# Side-chain preferences of a nanobody against a DUF5615 domain-containing protein

The surface that the nanobody covered on the DUF5615 domain-containing protein comprised a helical stretch, a neighbouring strand and the loop leading into that strand. Helix and strand presented several small hydrophobic side chains, while the loop placed acidic residues beside a lysine. Every structure and binding outcome described here was computed rather than measured.

Target sequence: MKTLRYLADLHISPLTCELLREAGYFVVRVSDVLCPAASDEEILRYARKHQMIIITQDLDFSALLAITNASQPSVITLRLAIPHPHSVAKILCQVLPGVEPDLVRGAIISVTEDKVKVRTLPVH

Starting nanobody sequence: QVQLVESGGGLVQPGRSLRLSCAASGYTISRKYVAWYRQAPGKQRELVASIFYGGGTFYADSVKGRFTISRDNGKNTVYLQMNSLKPEDTAVYYCNVAVNKYWGQGTQVTVSS

The two are predicted to dock like this:
Amino acid sequence: MKTLRYLADLHISPLTCELLREAGYFVVRVSDVLCPAASDEEILRYARKHQMIIITQDLDFSALLAITNASQPSVITLRLAIPHPHSVAKILCQVLPGVEPDLVRGAIISVTEDKVKVRTLPVH
Amino acid sequence: QVQLVESGGGLVQPGRSLRLSCAASGYTISRKYVAWYRQAPGKQRELVASIFYGGGTFYADSVKGRFTISRDNGKNTVYLQMNSLKPEDTAVYYCNVAVNKYWGQGTQVTVSS
């Protein structure tokens, strides 16, 4: 199985990214590869070019994918009440194995404390 | 207070079937994340199968075609039908409801000749 590549936006704690790397995931932070003022459109283009899956707490990425009828990149949107870095890492480690096929195909994954929603891209 | 009661484990010969049940009380499982995990001796706990919001499912490669996860919302119960059991399926099986939130105490499945 190919190792999936994740791009964590600025709202994802550096500690979360470290914990994911320790669990064996390939994770790059947006601040490591793009200007701090990079727009959501720039982040989407970077993720698409480098075949990365975006991890975010922001609904704007999924909205942009819907408007543009895009089939990539996949986006994981976390909608957690209290996104403590250890809790976020634990939730992701539990959820990611079960959604990897969807992430490869192109999907928007919404994760709350009680639900995992999968929507295949393109949204249209 | 949320309780998950697992049942249906046991000792069976290779090639046989078991059906695991996980009855939930104090929490409605309809449209929620539900999953079965297992932990074999000396190994890390691994995801076996899950149901997402909307009814989509996931199966680990090691169980595809043999195991079926389902839920009965009327009985507030999650099931795992395990067919063509192999010694490699020997483990304690755990029901999970909500993402990493509610866990059963586990039921032992042992497959040996």

Residues were numbered sequentially along each chain, without an antibody numbering scheme. In the starting model, binder Tyr33 in CDR1 and Tyr53 in CDR2 formed backbone hydrogen bonds with target Asp114 and Val116, respectively. Binder Phe52 rested against target Val99, Val116 and Val118, and binder Phe58 covered target Gly98 and Pro101. In CDR3, binder Val99 met target Ile91 and Glu113, while binder Tyr37, Asn96 and Asn100 hydrogen-bonded to target Gln94. Each trial was built on the best design so far, termed the current lead.

## 1. Tyr53→Asp, Phe58→Tyr and Val99→Ile

In the variant carrying Tyr53→Asp, Phe58→Tyr and Val99→Ile, the predicted interaction with the target was roughly preserved. Binder Asp53 kept the backbone bond to target Val116 but gave up the ring's contacts with target Lys115 and Lys117. Binder Tyr58 met target Pro97 in place of Pro101, and the larger Ile99 also reached target Gln94. Binder Arg31 now lay near the like charges of those lysines. Gains and losses may have cancelled, and the starting design remained the current lead.

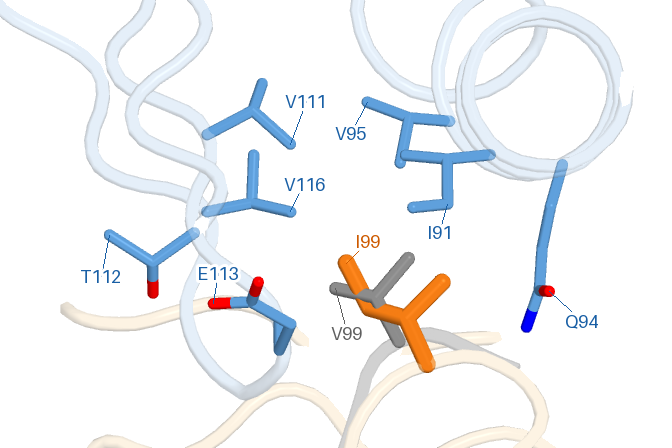
The Val99→Ile swap, with the old side chain in gray, the new one in orange and target residues, including Ile91, Gln94 and Glu113, in blue. These views use one predicted model apiece and draw its polar contacts as dashes; the discussion ignores those that don't recur across predictions.

## 2. Arg31→Asp

Once Arg31→Asp was introduced, the binder was predicted to bind the target far more tightly. Both side chains only grazed target Lys115. Elsewhere, binder Lys101 gained a salt bridge with target Asp114, and binder Ala98 eased away from that residue. The benefit was plausibly electrostatic, since a negative charge replaced a positive one near the target's lysines. This variant became the current lead.

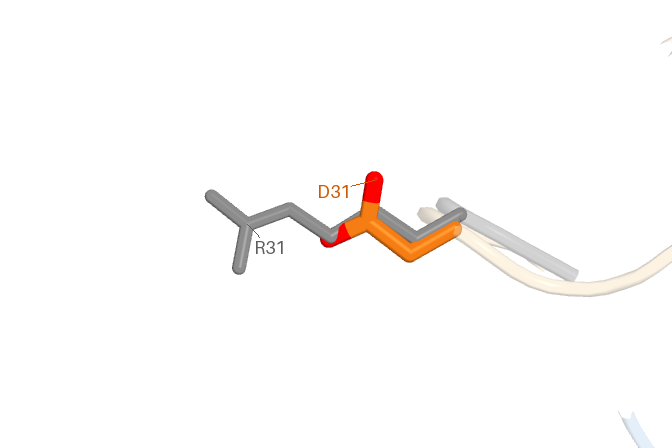
The Arg31→Asp swap, with no target residue near enough to be drawn.

## 3. Tyr33→Phe

Put simply, Tyr33→Phe made the modelled binder stick to the target much less tightly. The tyrosine had lain against target Lys115 and Val116 while bonding through its backbone to Asp114, whereas the variant could not be placed reliably. Only a hydroxyl group had been removed, and the earlier contacts did not explain its importance. Tyr33 was retained.

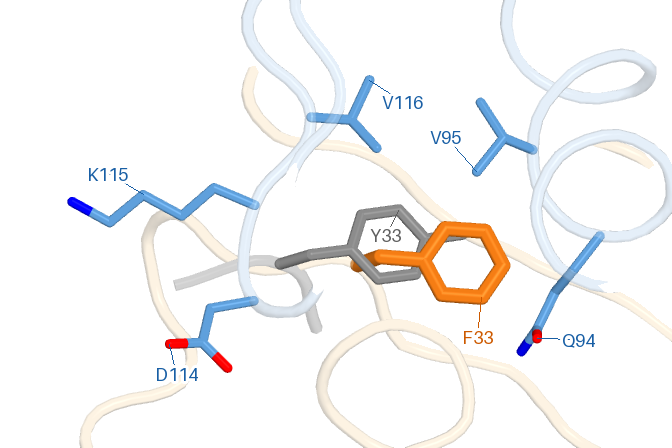
The Tyr33→Phe swap beside target Gln94, Asp114, Lys115 and Val116.

## 4. Val99→Pro

Against the target, the Val99→Pro form was predicted to perform far worse than the current lead. The valine had contacted target Ile91 and Glu113 and shared a backbone hydrogen bond with the latter. No dependable arrangement emerged for the variant. Proline lacks an amide hydrogen and restricts the backbone, either of which could have disturbed CDR3. The swap was discarded.

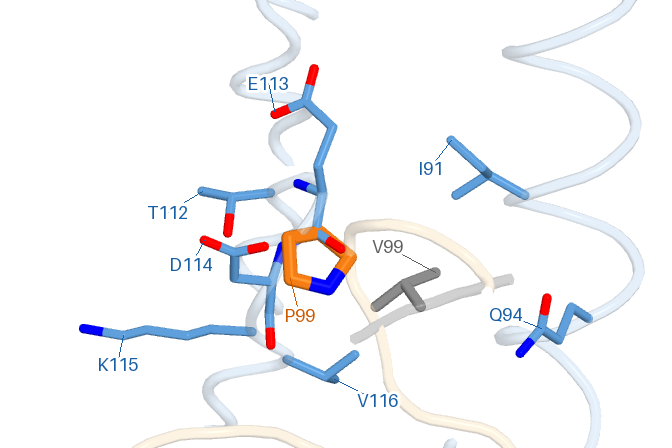
The Val99→Pro variant laid onto the earlier pose, near target Ile91, Gln94 and Glu113.

## 5. Phe52→Ile and Ala98→Leu

With the current lead as the baseline, Phe52→Ile and Ala98→Leu sharply lowered predicted affinity. Binder Phe52 had covered target Val99, Val116 and Val118, while binder Ala98 had only brushed target Glu113 and Asp114. The variant's position on the target was uncertain. Loss of the broad ring or crowding by leucine could have been responsible, and neither swap was kept.

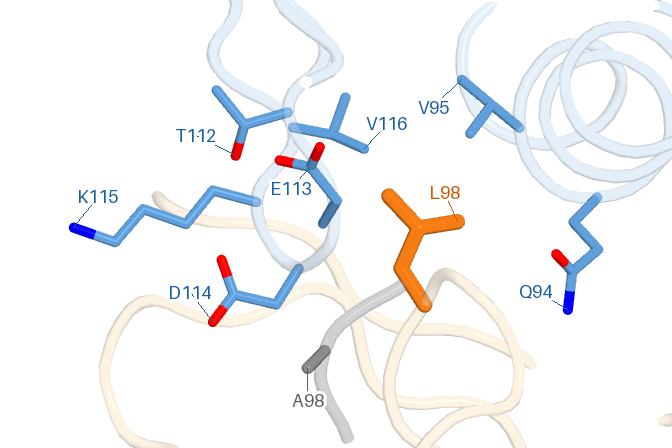
The Ala98→Leu swap near target Gln94, Glu113 and Asp114.

## 6. Tyr53→Glu, Phe58→Ser and Asn100→Asp

With Tyr53→Glu, Phe58→Ser and Asn100→Asp, the modelled complex seemed much more loosely bound, and its geometry was unresolved. The swaps removed the rings that had met target Lys115 and Lys117 on one side and Gly98 and Pro101 on the other. They also put a charge where binder Asn100 had touched target Lys90 and Gln94. Any attraction between the new acids and the target's lysines apparently fell short of compensating, and the current lead stood.

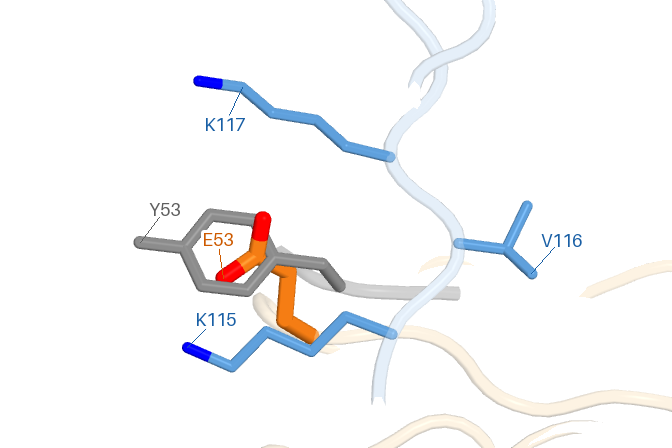
The Tyr53→Glu swap superimposed on the earlier pose, beside target Lys115, Val116 and Lys117.

## 7. Tyr33→Lys, Phe52→His and Asn96→Ser

In the variant combining Tyr33→Lys, Phe52→His and Asn96→Ser, the computed interaction was greatly weakened, and no trustworthy binding mode was found. Lysine may have been repelled by target Lys115, histidine was more polar than the ring that had covered the target's valines, and serine may have been too short to reach target Gln94. These effects could not be separated, and all three swaps were dropped.

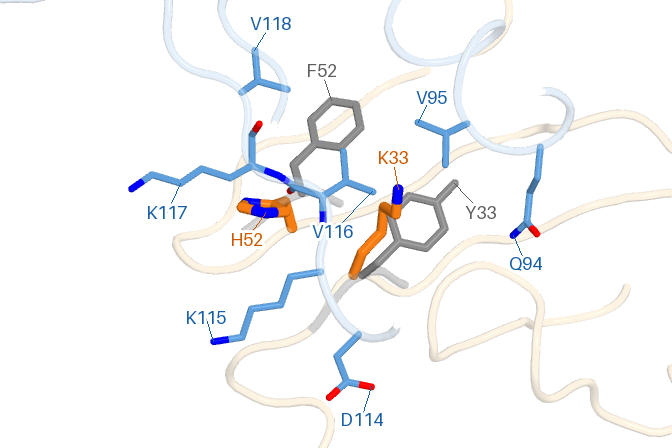
The Phe52→His and Tyr33→Lys swaps laid onto the earlier pose, near target Lys115, Val116 and Val118.

## 8. Ala98→Gly

Once Ala98→Gly was introduced, the binder was expected to bind more tightly. Like alanine, glycine made only glancing contact with target Glu113 and Asp114, though it also brushed Gln94. Binder Tyr27 now settled against target Asp114 and binder Val99 against target Lys115, while binder Asn100 left target Lys90. Removing the methyl group may have let the neighbouring loops fit more closely. The variant became the current lead.

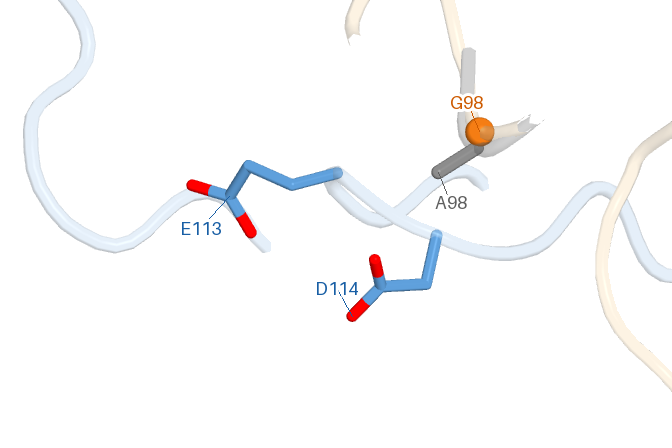
The Ala98→Gly swap beside target Glu113 and Asp114.

## 9. Asp31→Glu and Phe52→Trp

Together, Asp31→Glu and Phe52→Trp made the binder stick far less tightly in the prediction. Binder Glu31, like the aspartate, scarcely reached target Lys115. Binder Trp52 still met target Val116 and Val118 but lost target Val99, and binder Tyr33 lost its contact with target Lys115. A poor fit of the larger ring was a reasonable inference, although the longer acid could also have contributed. The current lead was unchanged.

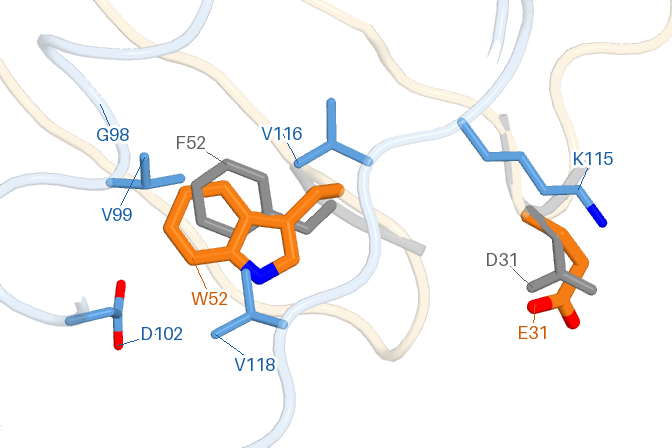
The Phe52→Trp and Asp31→Glu swaps with target Val99, Lys115, Val116 and Val118.

## 10. Tyr27→Ala and Phe58→Gly

The form carrying Tyr27→Ala and Phe58→Gly was computed to perform far worse than the current lead. Binder Tyr27 had both touched and hydrogen-bonded to target Asp114, whereas alanine made no lasting contact. Binder Gly58 lost target Pro101 and only skimmed target Gly98. New contacts elsewhere, including binder Leu47 with target Pro97, apparently could not replace the two rings, so both were retained.

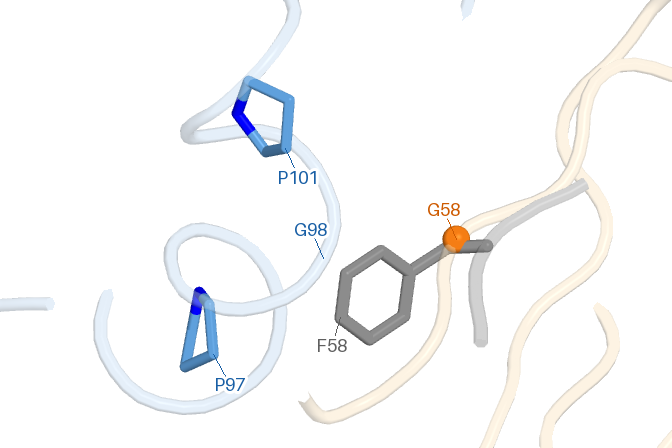
The Phe58→Gly swap opposite target Pro97, Gly98 and Pro101.

## 11. Gly55→Asp and Asn100→Thr

Relative to the current lead, Gly55→Asp and Asn100→Thr raised predicted affinity. Binder position 55 made no persistent contact before or after. Binder Thr100 lay against target Lys90 and Ile91, and the backbone bond to target Gln94 passed from binder position 100 to Val99. Binder Lys101 gained packing against target Glu113 and Asp114.

In exchange, binder Tyr37 lost its bond to target Gln94, binder Val99 its backbone bond to target Glu113, and binder Tyr27 its packing against target Asp114. Threonine's methyl group may have suited the nonpolar part of the helix, but a longer-range effect of the new acid could not be excluded. Both swaps were carried forward.

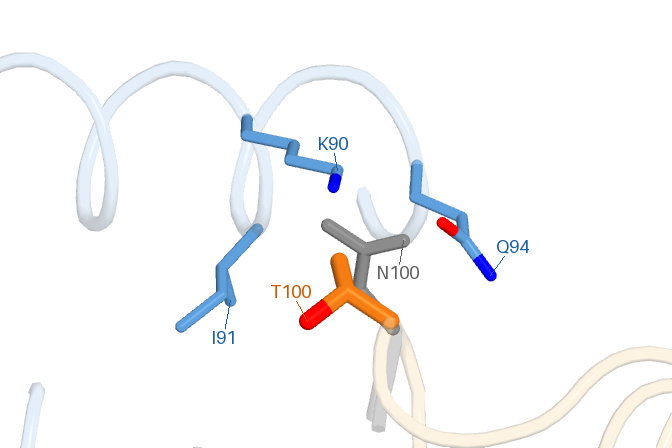
The Asn100→Thr swap beside target Lys90, Ile91 and Gln94.

## 12. Lys32→Arg, Gly56→Thr and Val99→Ile

With Lys32→Arg, Gly56→Thr and Val99→Ile, the predicted complex seemed more tightly bound. Binder Arg32 kept the lysine's contacts with target Asp114 and Lys115 and added a salt bridge to Asp114. Binder Ile99 extended the valine's packing to target Gln94, Val95 and Val116. Binder Thr56 lightly touched target Val118, and binder Tyr53 lost target Lys115.

Better charge pairing and fuller packing between helix and strand were both plausible causes. Neither was isolated, and isoleucine had brought no net gain alongside different swaps in trial 1. All three swaps entered the current lead.

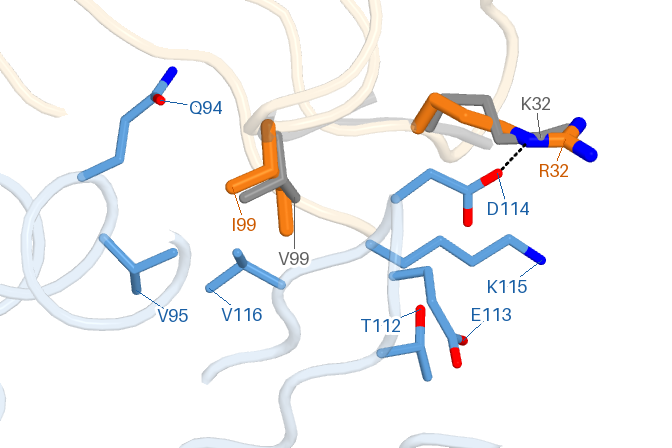
The Val99→Ile and Lys32→Arg swaps with target Gln94, Val95, Asp114 and Val116.

## 13. Tyr53→Met and Thr100→Lys

In the Tyr53→Met and Thr100→Lys variant, the predicted interaction was severely weakened, leaving no reliable model of the new contacts. Methionine replaced the ring that had lain along target Lys117, and lysine brought a positive charge to a position bordering target Lys90. Lost packing, repulsion or both may have mattered, and the swaps were set aside.

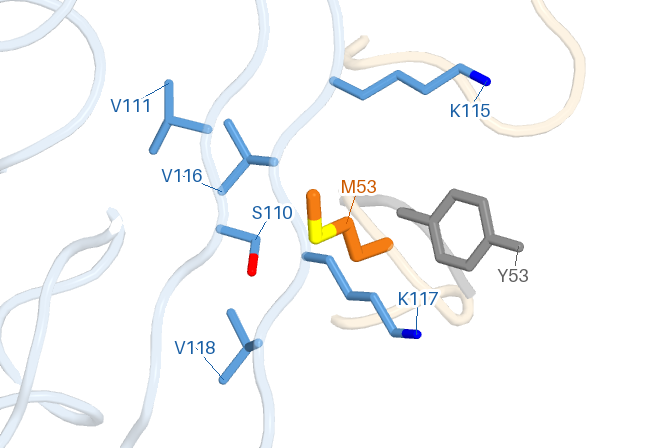
The Tyr53→Met swap placed on the earlier pose, near target Lys115, Val116 and Lys117.

## 14. Phe58→Leu

Once Phe58→Leu was made, the binder was predicted to bind much more loosely and could not be positioned with confidence. Phenylalanine had covered target Gly98 and Pro101. Because leucine is also hydrophobic, this single swap suggested that the patch favored a flat aromatic face, consistent with the tolerance of tyrosine in trial 1. Phe58 stayed.

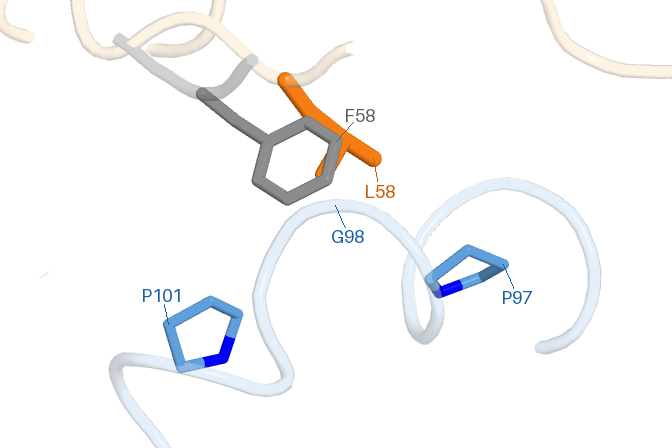
The Phe58→Leu swap facing target Pro97, Gly98 and Pro101.

## 15. Arg32→Asn and Gly98→Phe

In short, Arg32→Asn and Gly98→Phe made the modelled binder stick far less tightly, with no well-defined placement. Neutral asparagine could not reproduce the salt bridge to target Asp114. Phenylalanine added bulk where glycine had just skirted target Glu113 and Asp114, and may have crowded the loop. The pair was not adopted.

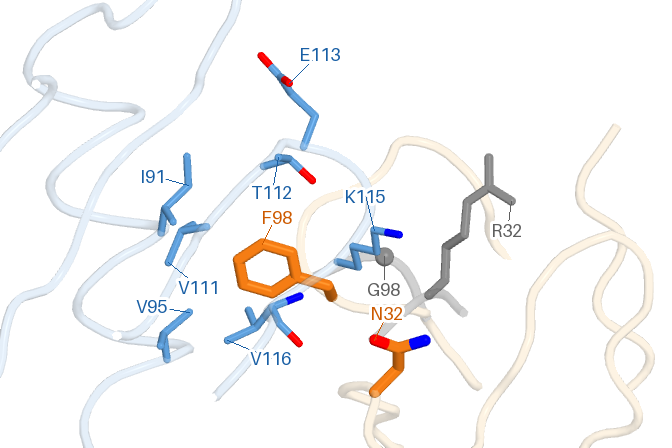
The Gly98→Phe and Arg32→Asn swaps near target Ile91, Glu113, Lys115 and Val116.

## 16. Tyr53→Phe, Thr56→Leu and Ile99→Tyr

Against the target, the form with Tyr53→Phe, Thr56→Leu and Ile99→Tyr was expected to perform far worse than the current lead. Its contacts could not be established. Binder Ile99 had been surrounded by target Ile91, Val95, Val116 and their neighbours, so tyrosine may have been too large. The hydroxyl lost at binder position 53 and the leucine introduced near target Val118 remained alternative explanations. None of the swaps was kept.

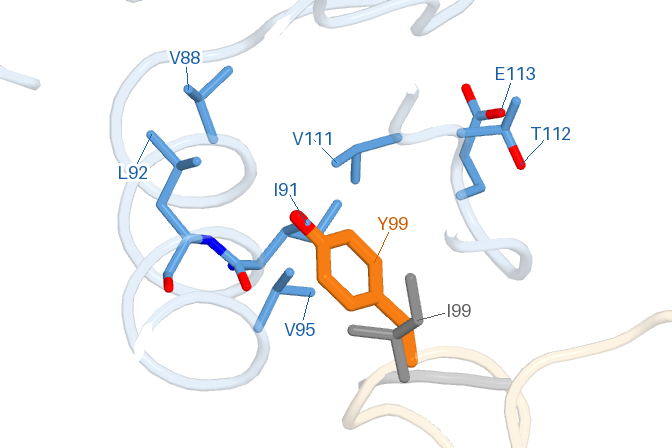
The Ile99→Tyr swap laid onto the earlier pose, among target Ile91, Leu92, Val95 and Val111.

## 17. Arg32→Ser and Phe52→Tyr

With the current lead as the baseline, Arg32→Ser and Phe52→Tyr lowered computed affinity. Binder Ser32 lost the salt bridge and hardly reached target Asp114 or Lys115, although binder Asp31 now contacted the latter. Binder Tyr52 kept the contacts with the target's valines and added a hydrogen bond to the backbone of target Gly98. The loss at position 32 probably outweighed that addition, though the swaps were not tested separately. The current lead was retained.

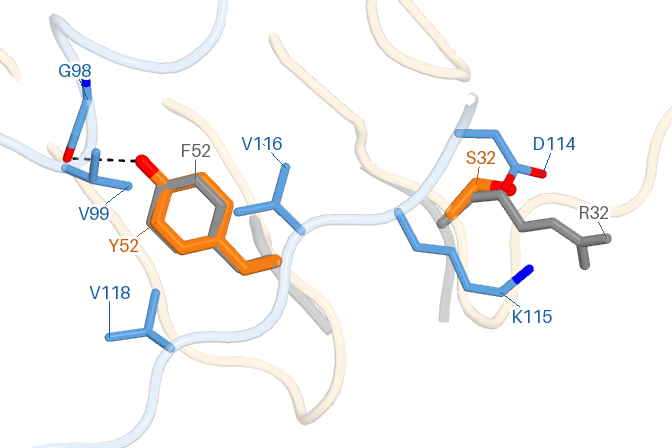
The Phe52→Tyr and Arg32→Ser swaps with target Gly98, Val99, Asp114 and Lys115.

## The resulting design and the target's preferences

The best design was that of trial 12, which carried Arg31→Asp, Lys32→Arg, Gly55→Asp, Gly56→Thr, Ala98→Gly, Val99→Ile and Asn100→Thr. It was predicted to bind far better than the starting nanobody, and its interface was modelled with confidence.

Final nanobody sequence: QVQLVESGGGLVQPGRSLRLSCAASGYTISDRYVAWYRQAPGKQRELVASIFYGDTTFYADSVKGRFTISRDNGKNTVYLQMNSLKPEDTAVYYCNVGITKYWGQGTQVTVSS

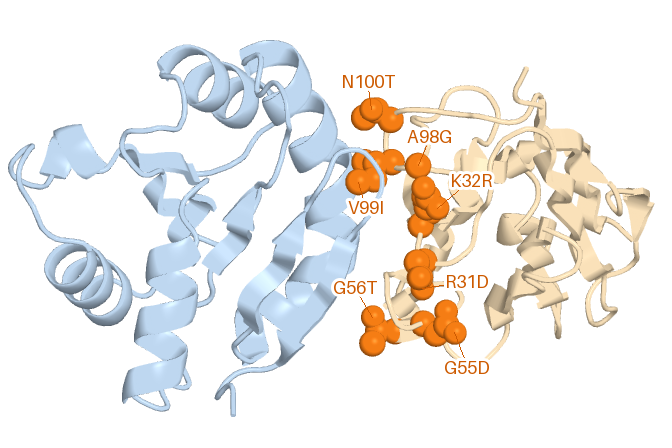
The whole final complex, with the target in pale blue, the binder in pale orange and the side chains that differ from the start as orange spheres.

The predictions favored a binder anchored by aromatic residues. Its Tyr33 and Tyr53 paired with the backbone of target Asp114 and Val116, its Phe52 covered the target's valine cluster, and its Phe58 lay over target Gly98 and Pro101. In CDR3 they favored glycine at position 98, a branched aliphatic residue at 99 and threonine at 100, with Asn96 bonding to target Gln94. The preferred charges were complementary, with binder Asp31 near target Lys115 and binder Arg32 and Lys101 paired with target Asp114, to which binder Tyr27 also hydrogen-bonded. Of the adopted swaps, only those at positions 31 and 98 were shown to help on their own.

Single swaps in the binder indicated that arginine at 31, phenylalanine at 33, proline at 99 and leucine at 58 were best avoided. Less directly, through combined swaps, the predictions also disfavored bulk at 98, an aromatic ring at 99, short neutral residues at 32, lysine at 100, and isoleucine, histidine or tryptophan in place of Phe52.